Biochemist: A cysteine sits in a loop at the edge of this site, beside strands rich in valine and leucine. The target is a cupin domain-containing protein from Leisingera aquaemixtae, possibly one domain of it: MPQQGCVEVQNDQFGKEHPWHQHDTDETIVVLNGQLLFYWEGGEAICKSGDVIELPRGVRHGSKASFGDVQYLISFANVDFAR

The starting binder is a nanobody, numbered sequentially along its chain: EVQLVESGGGLVQPGGSLRLSCVGSGRLTDNHVLGWYRQAPGQEPEFLARIFPLDITIYADSVKGRFTISRDLAKSTVYLQMDYLKPEDTAVYYCNAIDIVTKTEAWGQGTQVTVSS

Here is the predicted structure of the unmutated complex.
Amino acid sequence: MPQQGCVEVQNDQFGKEHPWHQHDTDETIVVLNGQLLFYWEGGEAICKSGDVIELPRGVRHGSKASFGDVQYLISFANVDFAR
Amino acid sequence: EVQLVESGGGLVQPGGSLRLSCVGSGRLTDNHVLGWYRQAPGQEPEFLARIFPLDITIYADSVKGRFTISRDLAKSTVYLQMDYLKPEDTAVYYCNAIDIVTKTEAWGQGTQVTVSS
């Protein structure tokens, strides 16, 4: 679980992939710039600026900057105020 | 560094409404992710709402439909409109700002909201 910050900034360069994995936290992903290929066991989607991905804990998924650089944020629903 | 100050808390009856404000001493921009949390005595902090660049918003299930986050960047202010308040909403409410370029985080000092007859 994260010990600091309630939002993580991801700046993935073209070709960067976070292959199949899962988390034990609920997360919300917000795409700000560019396009992100996001995939899960039930399918895949191209997520673009303004798109929101709700990601429940335990869901296997992956992502790839398949269309150029992409900036997205990971927002955590449950975070500590540990600072 | 941005400094945040909350205001608008107080005593309100169940079913009532309050609007919280959070003013940044430094300019809040569309490079900031802005949010509201609360903490009641003896409880873990609870996420309530967050507003992202491009005015994208998310809410905790516990407040969805009752609370609305918004911002006015010209006034360097983020708001939390709270409707249909319940005694369970009693807590200290904190605003927070994350600058996505510098990755720096700021928190306000909190404002007390008490919902009681």

Structural biologist: Every structure and binding outcome here is computed; none is measured. Substitutions are in the binder, and the residues they touch are the target's.

Biochemist: Which way does Asn96Arg + Glu105Asn, in CDR3, move binding?

Structural biologist: Asn96 grazes Cys6, and Glu105 grazes Gly5 and Cys6. Predicted binding deteriorates. Arg96 only brushes Gln4, Gly5 and Cys6, while Asn105 finds no steady partner, so neither seems to grip this loop. The starting design remains the current lead.

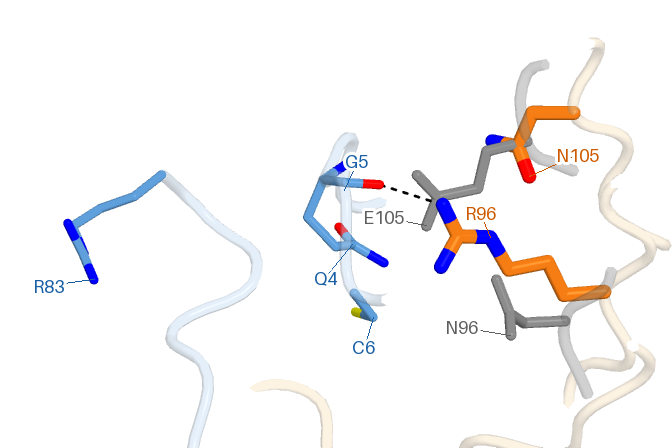
Asn96Arg + Glu105Asn, old side chains gray and new orange, with target Gln4, Gly5, Cys6 and Arg83 in blue. These views use one predicted model apiece and draw its polar contacts as dashes; a bond that most other predictions lack is treated as absent in the text.

Biochemist: Does binding survive Leu54Phe + Ile100Val intact?

Structural biologist: Leu54, in CDR2, skims Leu32, Ser49 and Gly50; Ile100, in CDR3, rests against Val9 and Leu73. No, it is predicted to weaken. Phe54 packs where leucine skimmed. Val100 trades Val9 for Leu32, and its backbone hydrogen-bonds to Gln71. Losing Val9 may matter, but either substitution could be responsible.

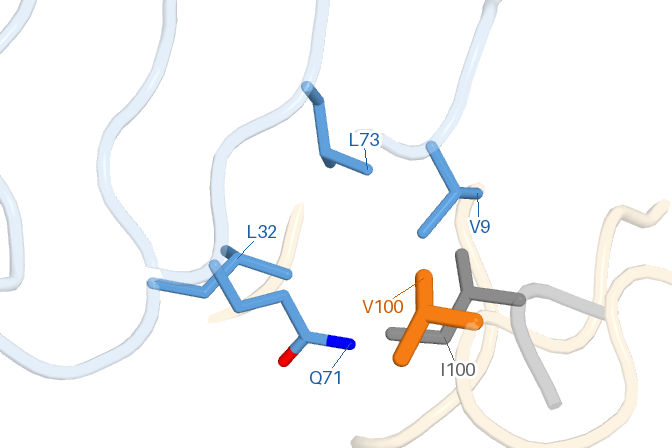
Ile100Val with target Val9, Leu32, Gln71 and Leu73.

Biochemist: Say we put Phe52Asp + Ile58Pro into CDR2. Gain, loss or no real change?

Structural biologist: Phe52 covers Val30, Leu73 and Ser75; Ile58 meets Thr28. A large predicted loss, with no reliable bound arrangement. Burying a charge is costly and proline can distort a backbone, so both may contribute.

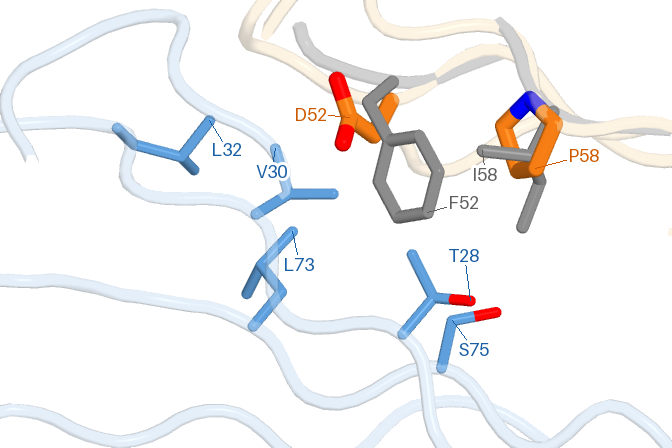
Phe52Asp + Ile58Pro laid onto the current lead's pose, with target Thr28, Val30, Leu73 and Ser75.

Biochemist: Is Ile58Phe alone affinity-enhancing, affinity-reducing or neutral?

Structural biologist: Ile58 sits against Thr28. The substitution is modelled as affinity-reducing. The ring only grazes Thr28 and Glu54, suggesting that it fits less snugly despite its size.

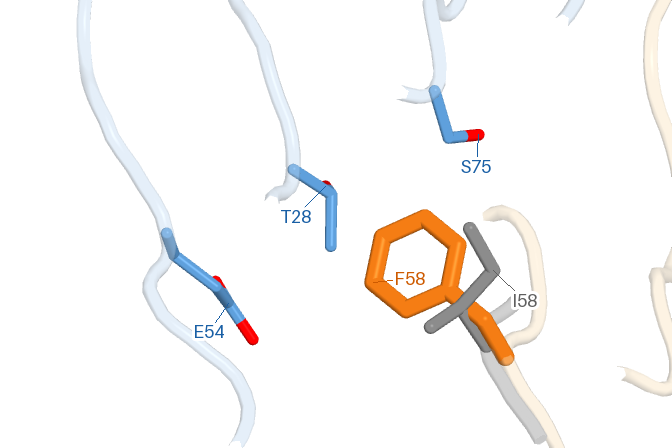
Ile58Phe with target Thr28, Glu54 and Ser75.

Biochemist: What is the direction for Leu54Phe + Asn96Lys?

Structural biologist: Leu54 lightly touches Leu32, Ser49 and Gly50, as Asn96 does Cys6. Computed binding goes down. Phe54 again settles against its neighbours, but Lys96 has no stable contact, and binder Tyr37 loses Cys6. Closer packing at 54 may bring little, though neither step isolates it.

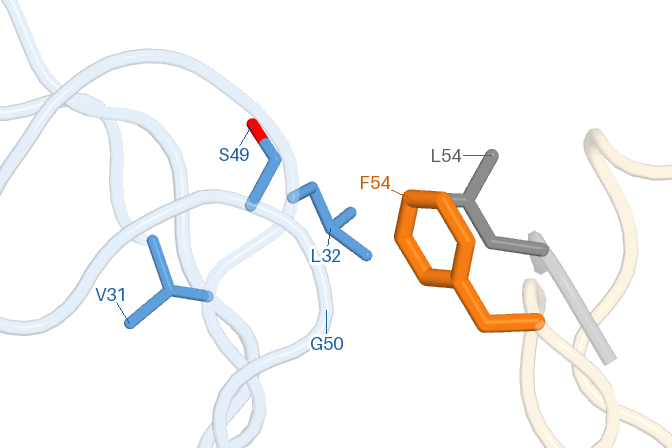
Leu54Phe with target Val31, Leu32, Ser49 and Gly50.

Biochemist: Does binding hold up under Arg50Phe + Phe52Ile?

Structural biologist: Arg50, in CDR2, lies along Cys6 and Val7 and hydrogen-bonds to Ser75; Phe52 contacts Val30, Leu73 and Ser75. No, modelled binding weakens. Phe50 touches Val7 and Ser75 without that bond, and Ile52 keeps just Val30 and Leu73. The nanobody shifts, gaining framework contacts around Cys6, while binder Ile58 leaves Thr28 and Ile100 leaves Leu73. The original pair probably helps set the orientation.

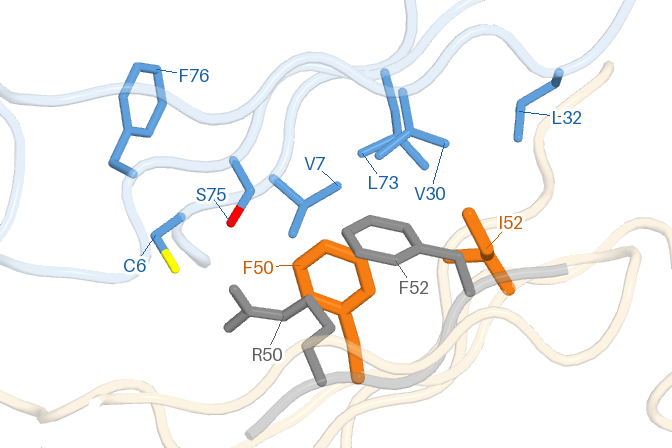
Arg50Phe + Phe52Ile with target Cys6, Val7, Val30, Leu73 and Ser75.

Biochemist: Suppose we make only Phe52Trp. Gain, loss or neither?

Structural biologist: Phe52 nestles among Val30, Leu73 and Ser75. The predicted loss is large, and no convincing pose emerges. Tryptophan is also aromatic, so excess bulk is the likely problem.

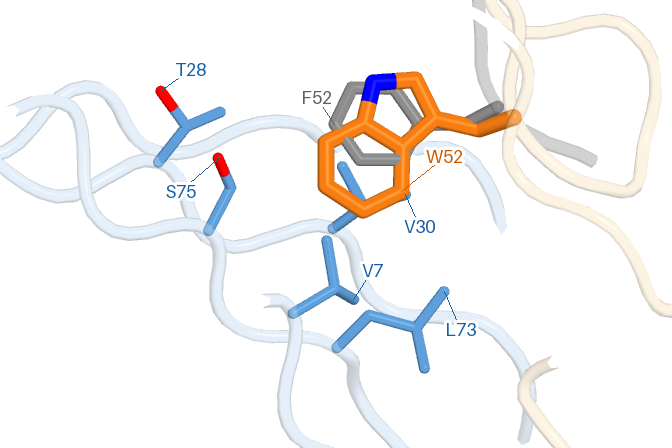
Phe52Trp with target Val30, Leu73 and Ser75.

Biochemist: How would you classify Phe52Ala + Ile100Leu?

Structural biologist: Both original residues touch Leu73, with Phe52 also on Val30 and Ser75, and Ile100 on Val9. Strongly affinity-reducing, by prediction. The binder's placement becomes uncertain. Alanine probably leaves the hydrophobic patch uncovered, though Leu100 may share the blame.

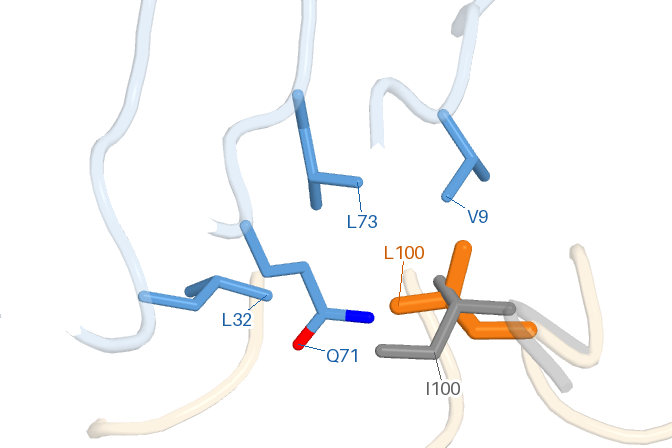
Ile100Leu laid onto the current lead's pose, with target Val9, Leu32, Gln71 and Leu73.

Biochemist: Which way does binding go with Ile56Tyr?

Structural biologist: Ile56, in CDR2, presses on Val30 and Gly50. Predicted binding deteriorates. Tyr56 instead reaches Val52 and hydrogen-bonds to Glu54, while binder Trp107 loses Phe81. The new bond apparently cannot repay the lost packing.

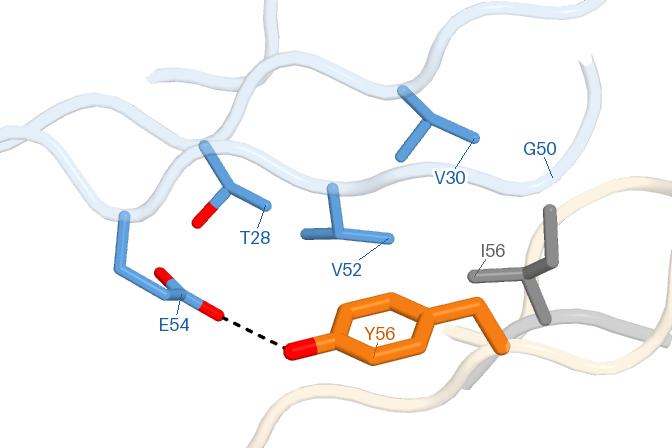
Ile56Tyr with target Val30, Gly50, Val52 and Glu54.

Biochemist: Does binding come through Phe52Tyr + Ile58Leu intact?

Structural biologist: Phe52 engages Val30, Leu73 and Ser75, and Ile58 engages Thr28. No, it is expected to weaken. Leu58 retains Thr28. Tyr52 loses Leu73 and hydrogen-bonds to Ser75, while binder Arg50 loses its own bond there. The added hydroxyl may compete with the arginine, although Leu58's effect is not separable.

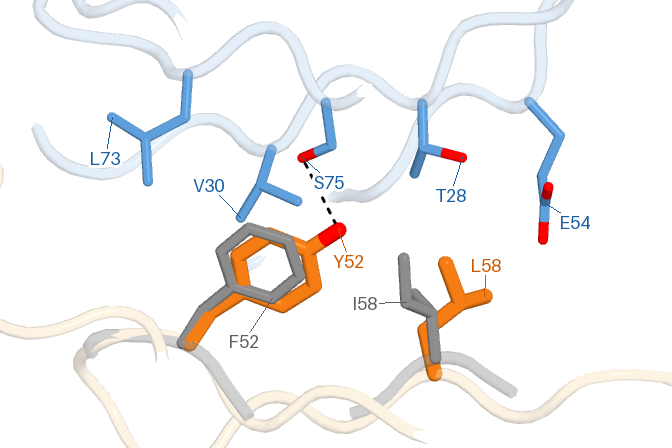
Phe52Tyr + Ile58Leu with target Thr28, Val30, Leu73 and Ser75.

Biochemist: Say we introduce Phe52Arg + Ile100Val. Gain, loss or no change?

Structural biologist: Phe52 lies on Val30, Leu73 and Ser75; Ile100 on Val9 and Leu73. A large computed loss, leaving no trustworthy pose. Charge on that hydrophobic patch is a plausible cause, with Val100 possibly contributing.

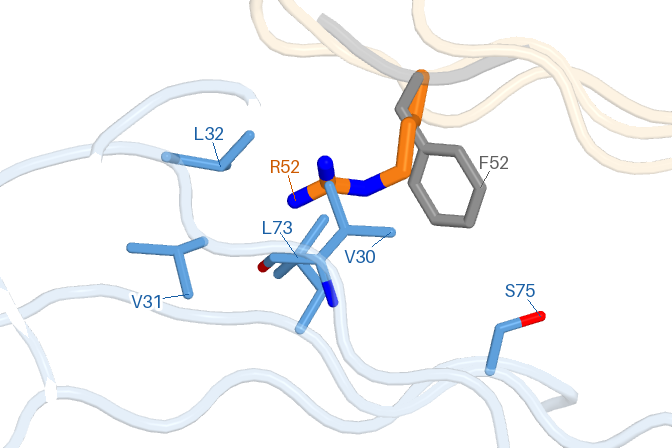
Phe52Arg laid onto the current lead's pose, with target Val30, Leu32, Leu73 and Ser75.

Biochemist: Is Ile100Tyr + Glu105Phe enhancing, reducing or neutral?

Structural biologist: Ile100 contacts Val9 and Leu73, while Glu105 merely brushes Gly5 and Cys6. The pair is predicted to enhance affinity and becomes the current lead. Tyr100 keeps both partners and adds Leu32; Phe105 lies along Gln3, Gln4 and Gly5. Binder Val33 gains Val7, and binder Tyr37 packs against Ala77 and hydrogen-bonds to its backbone. The broad rings likely cover more surface, but neither earns sole credit.

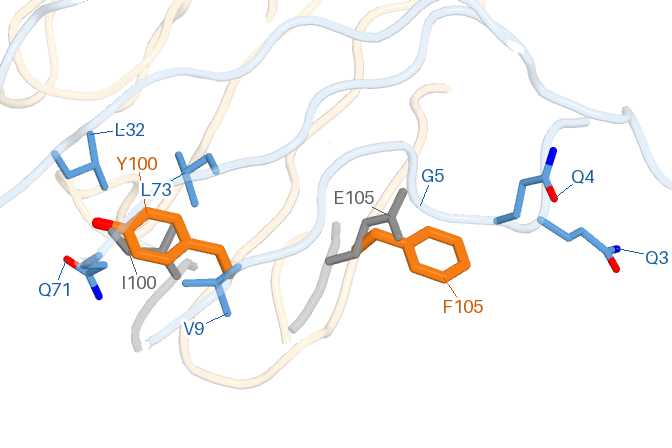
Ile100Tyr + Glu105Phe with target Gln3, Gln4, Gly5, Val9, Leu32 and Leu73.

Biochemist: From there, in which direction does Arg50Val take binding?

Structural biologist: Arg50 now touches Val7 and hydrogen-bonds to Ser75 and the Phe76 backbone. Sharply downward, in the prediction, with no dependable pose. Valine, like phenylalanine earlier, cannot supply those bonds, and it probably lacks the reach too.

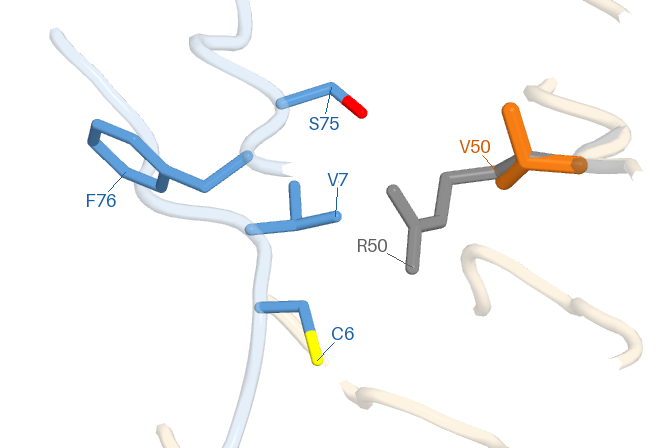
Arg50Val laid onto the current lead's pose, with target Cys6, Val7, Ser75 and Phe76.

Biochemist: Does binding survive Ile98Val intact?

Structural biologist: Ile98, in CDR3, rests on Gly5, Cys6 and Val7. Yes, and predicted binding improves, so Val98 joins the current lead. It keeps Gly5 and Val7 but drops Cys6, and binder Gln39 loses Phe81. These contacts do not explain the gain.

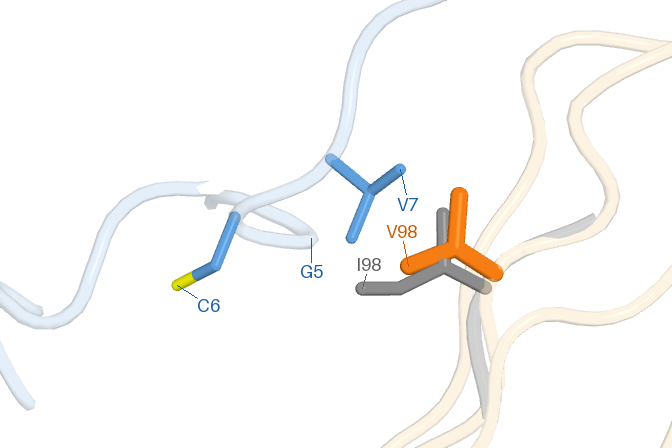
Ile98Val with target Gly5, Cys6 and Val7.

Biochemist: Suppose we add Leu54Lys + Asp99Asn. Gain, loss or neither?

Structural biologist: Leu54 skims Ser49 and Gly50; Asp99, in CDR3, has no steady partner. A predicted gain, and both are carried forward. Lys54 hydrogen-bonds to Asn33, Ser49 and the Leu32 backbone, suggesting that this polar rim suits a flexible donor. Asn99 has no steady partner either, but removing a negative charge could also matter.

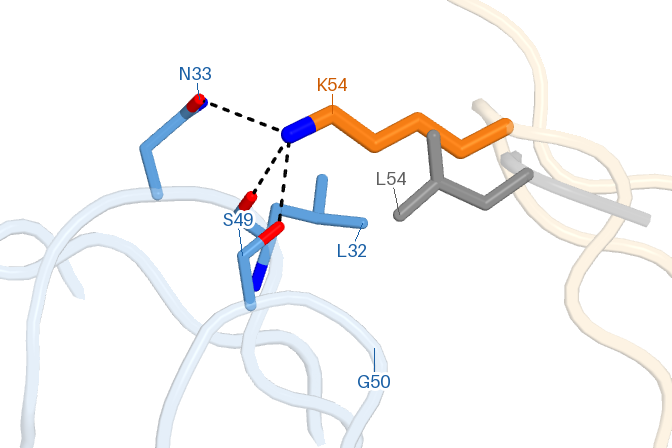
Leu54Lys with target Leu32, Asn33, Ser49 and Gly50.

Biochemist: How would you classify Ile56His + Asn96Thr?

Structural biologist: Ile56 covers Val30 and Gly50, and Asn96 now hydrogen-bonds to the Gly5 backbone. Strongly affinity-reducing in the model, so the current lead stands. His56 moves to Val52, as tyrosine did, Thr96 makes no lasting contact, and binder Lys54 loses its bond to Leu32. Those losses probably outweigh new contacts with Pro2 and Phe81.

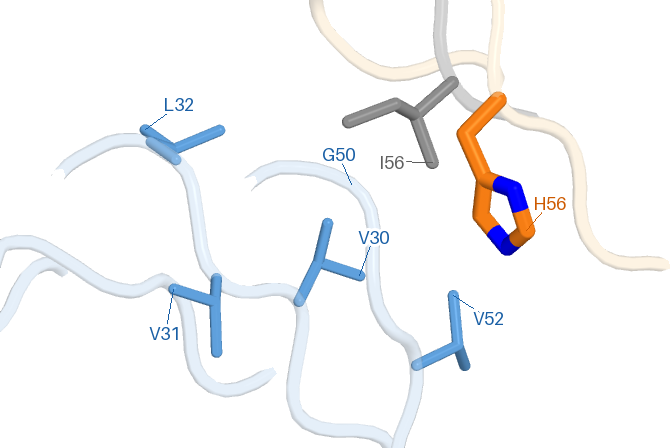
Ile56His with target Val30, Leu32, Gly50 and Val52.

Biochemist: Which design is best overall?

Structural biologist: The one carrying Leu54Lys + Ile98Val + Asp99Asn + Ile100Tyr + Glu105Phe. It has a confidently modelled interface and is predicted to bind far better than the start: EVQLVESGGGLVQPGGSLRLSCVGSGRLTDNHVLGWYRQAPGQEPEFLARIFPKDITIYADSVKGRFTISRDLAKSTVYLQMDYLKPEDTAVYYCNAVNYVTKTFAWGQGTQVTVSS

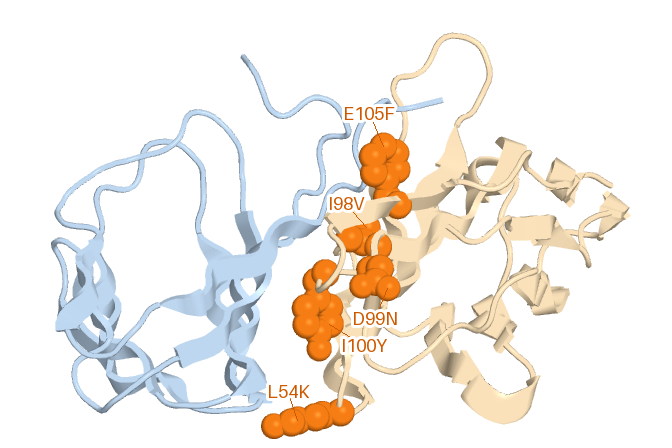
The final complex, target pale blue and binder pale orange, with substituted side chains as orange spheres.

Biochemist: So what does this target want from a binder?

Structural biologist: The predictions favor a closely fitted CDR2 core: Phe52 on target Val30 and Leu73, Arg50 bonding to target Ser75, and branched, hydrophobic isoleucines at 56 and 58. Framework aromatics Tyr37, Phe47 and Trp107 cover the target's terminal loops.

Around that core, they favor the smaller valine at 98, aromatic rings at 100 and 105, and lysine at 54 for the polar rim, with Asn96 kept for the target's Gly5 backbone. The rings are supported only as a pair, and Lys54 only alongside Asn99.

They argue against rings at 56 or 58, nonpolar replacements for Arg50, and enlarging Phe52. Smaller, hydroxylated or charged residues at 52 also fare worse, though always with a second substitution, so phenylalanine remains the favored side chain for that patch.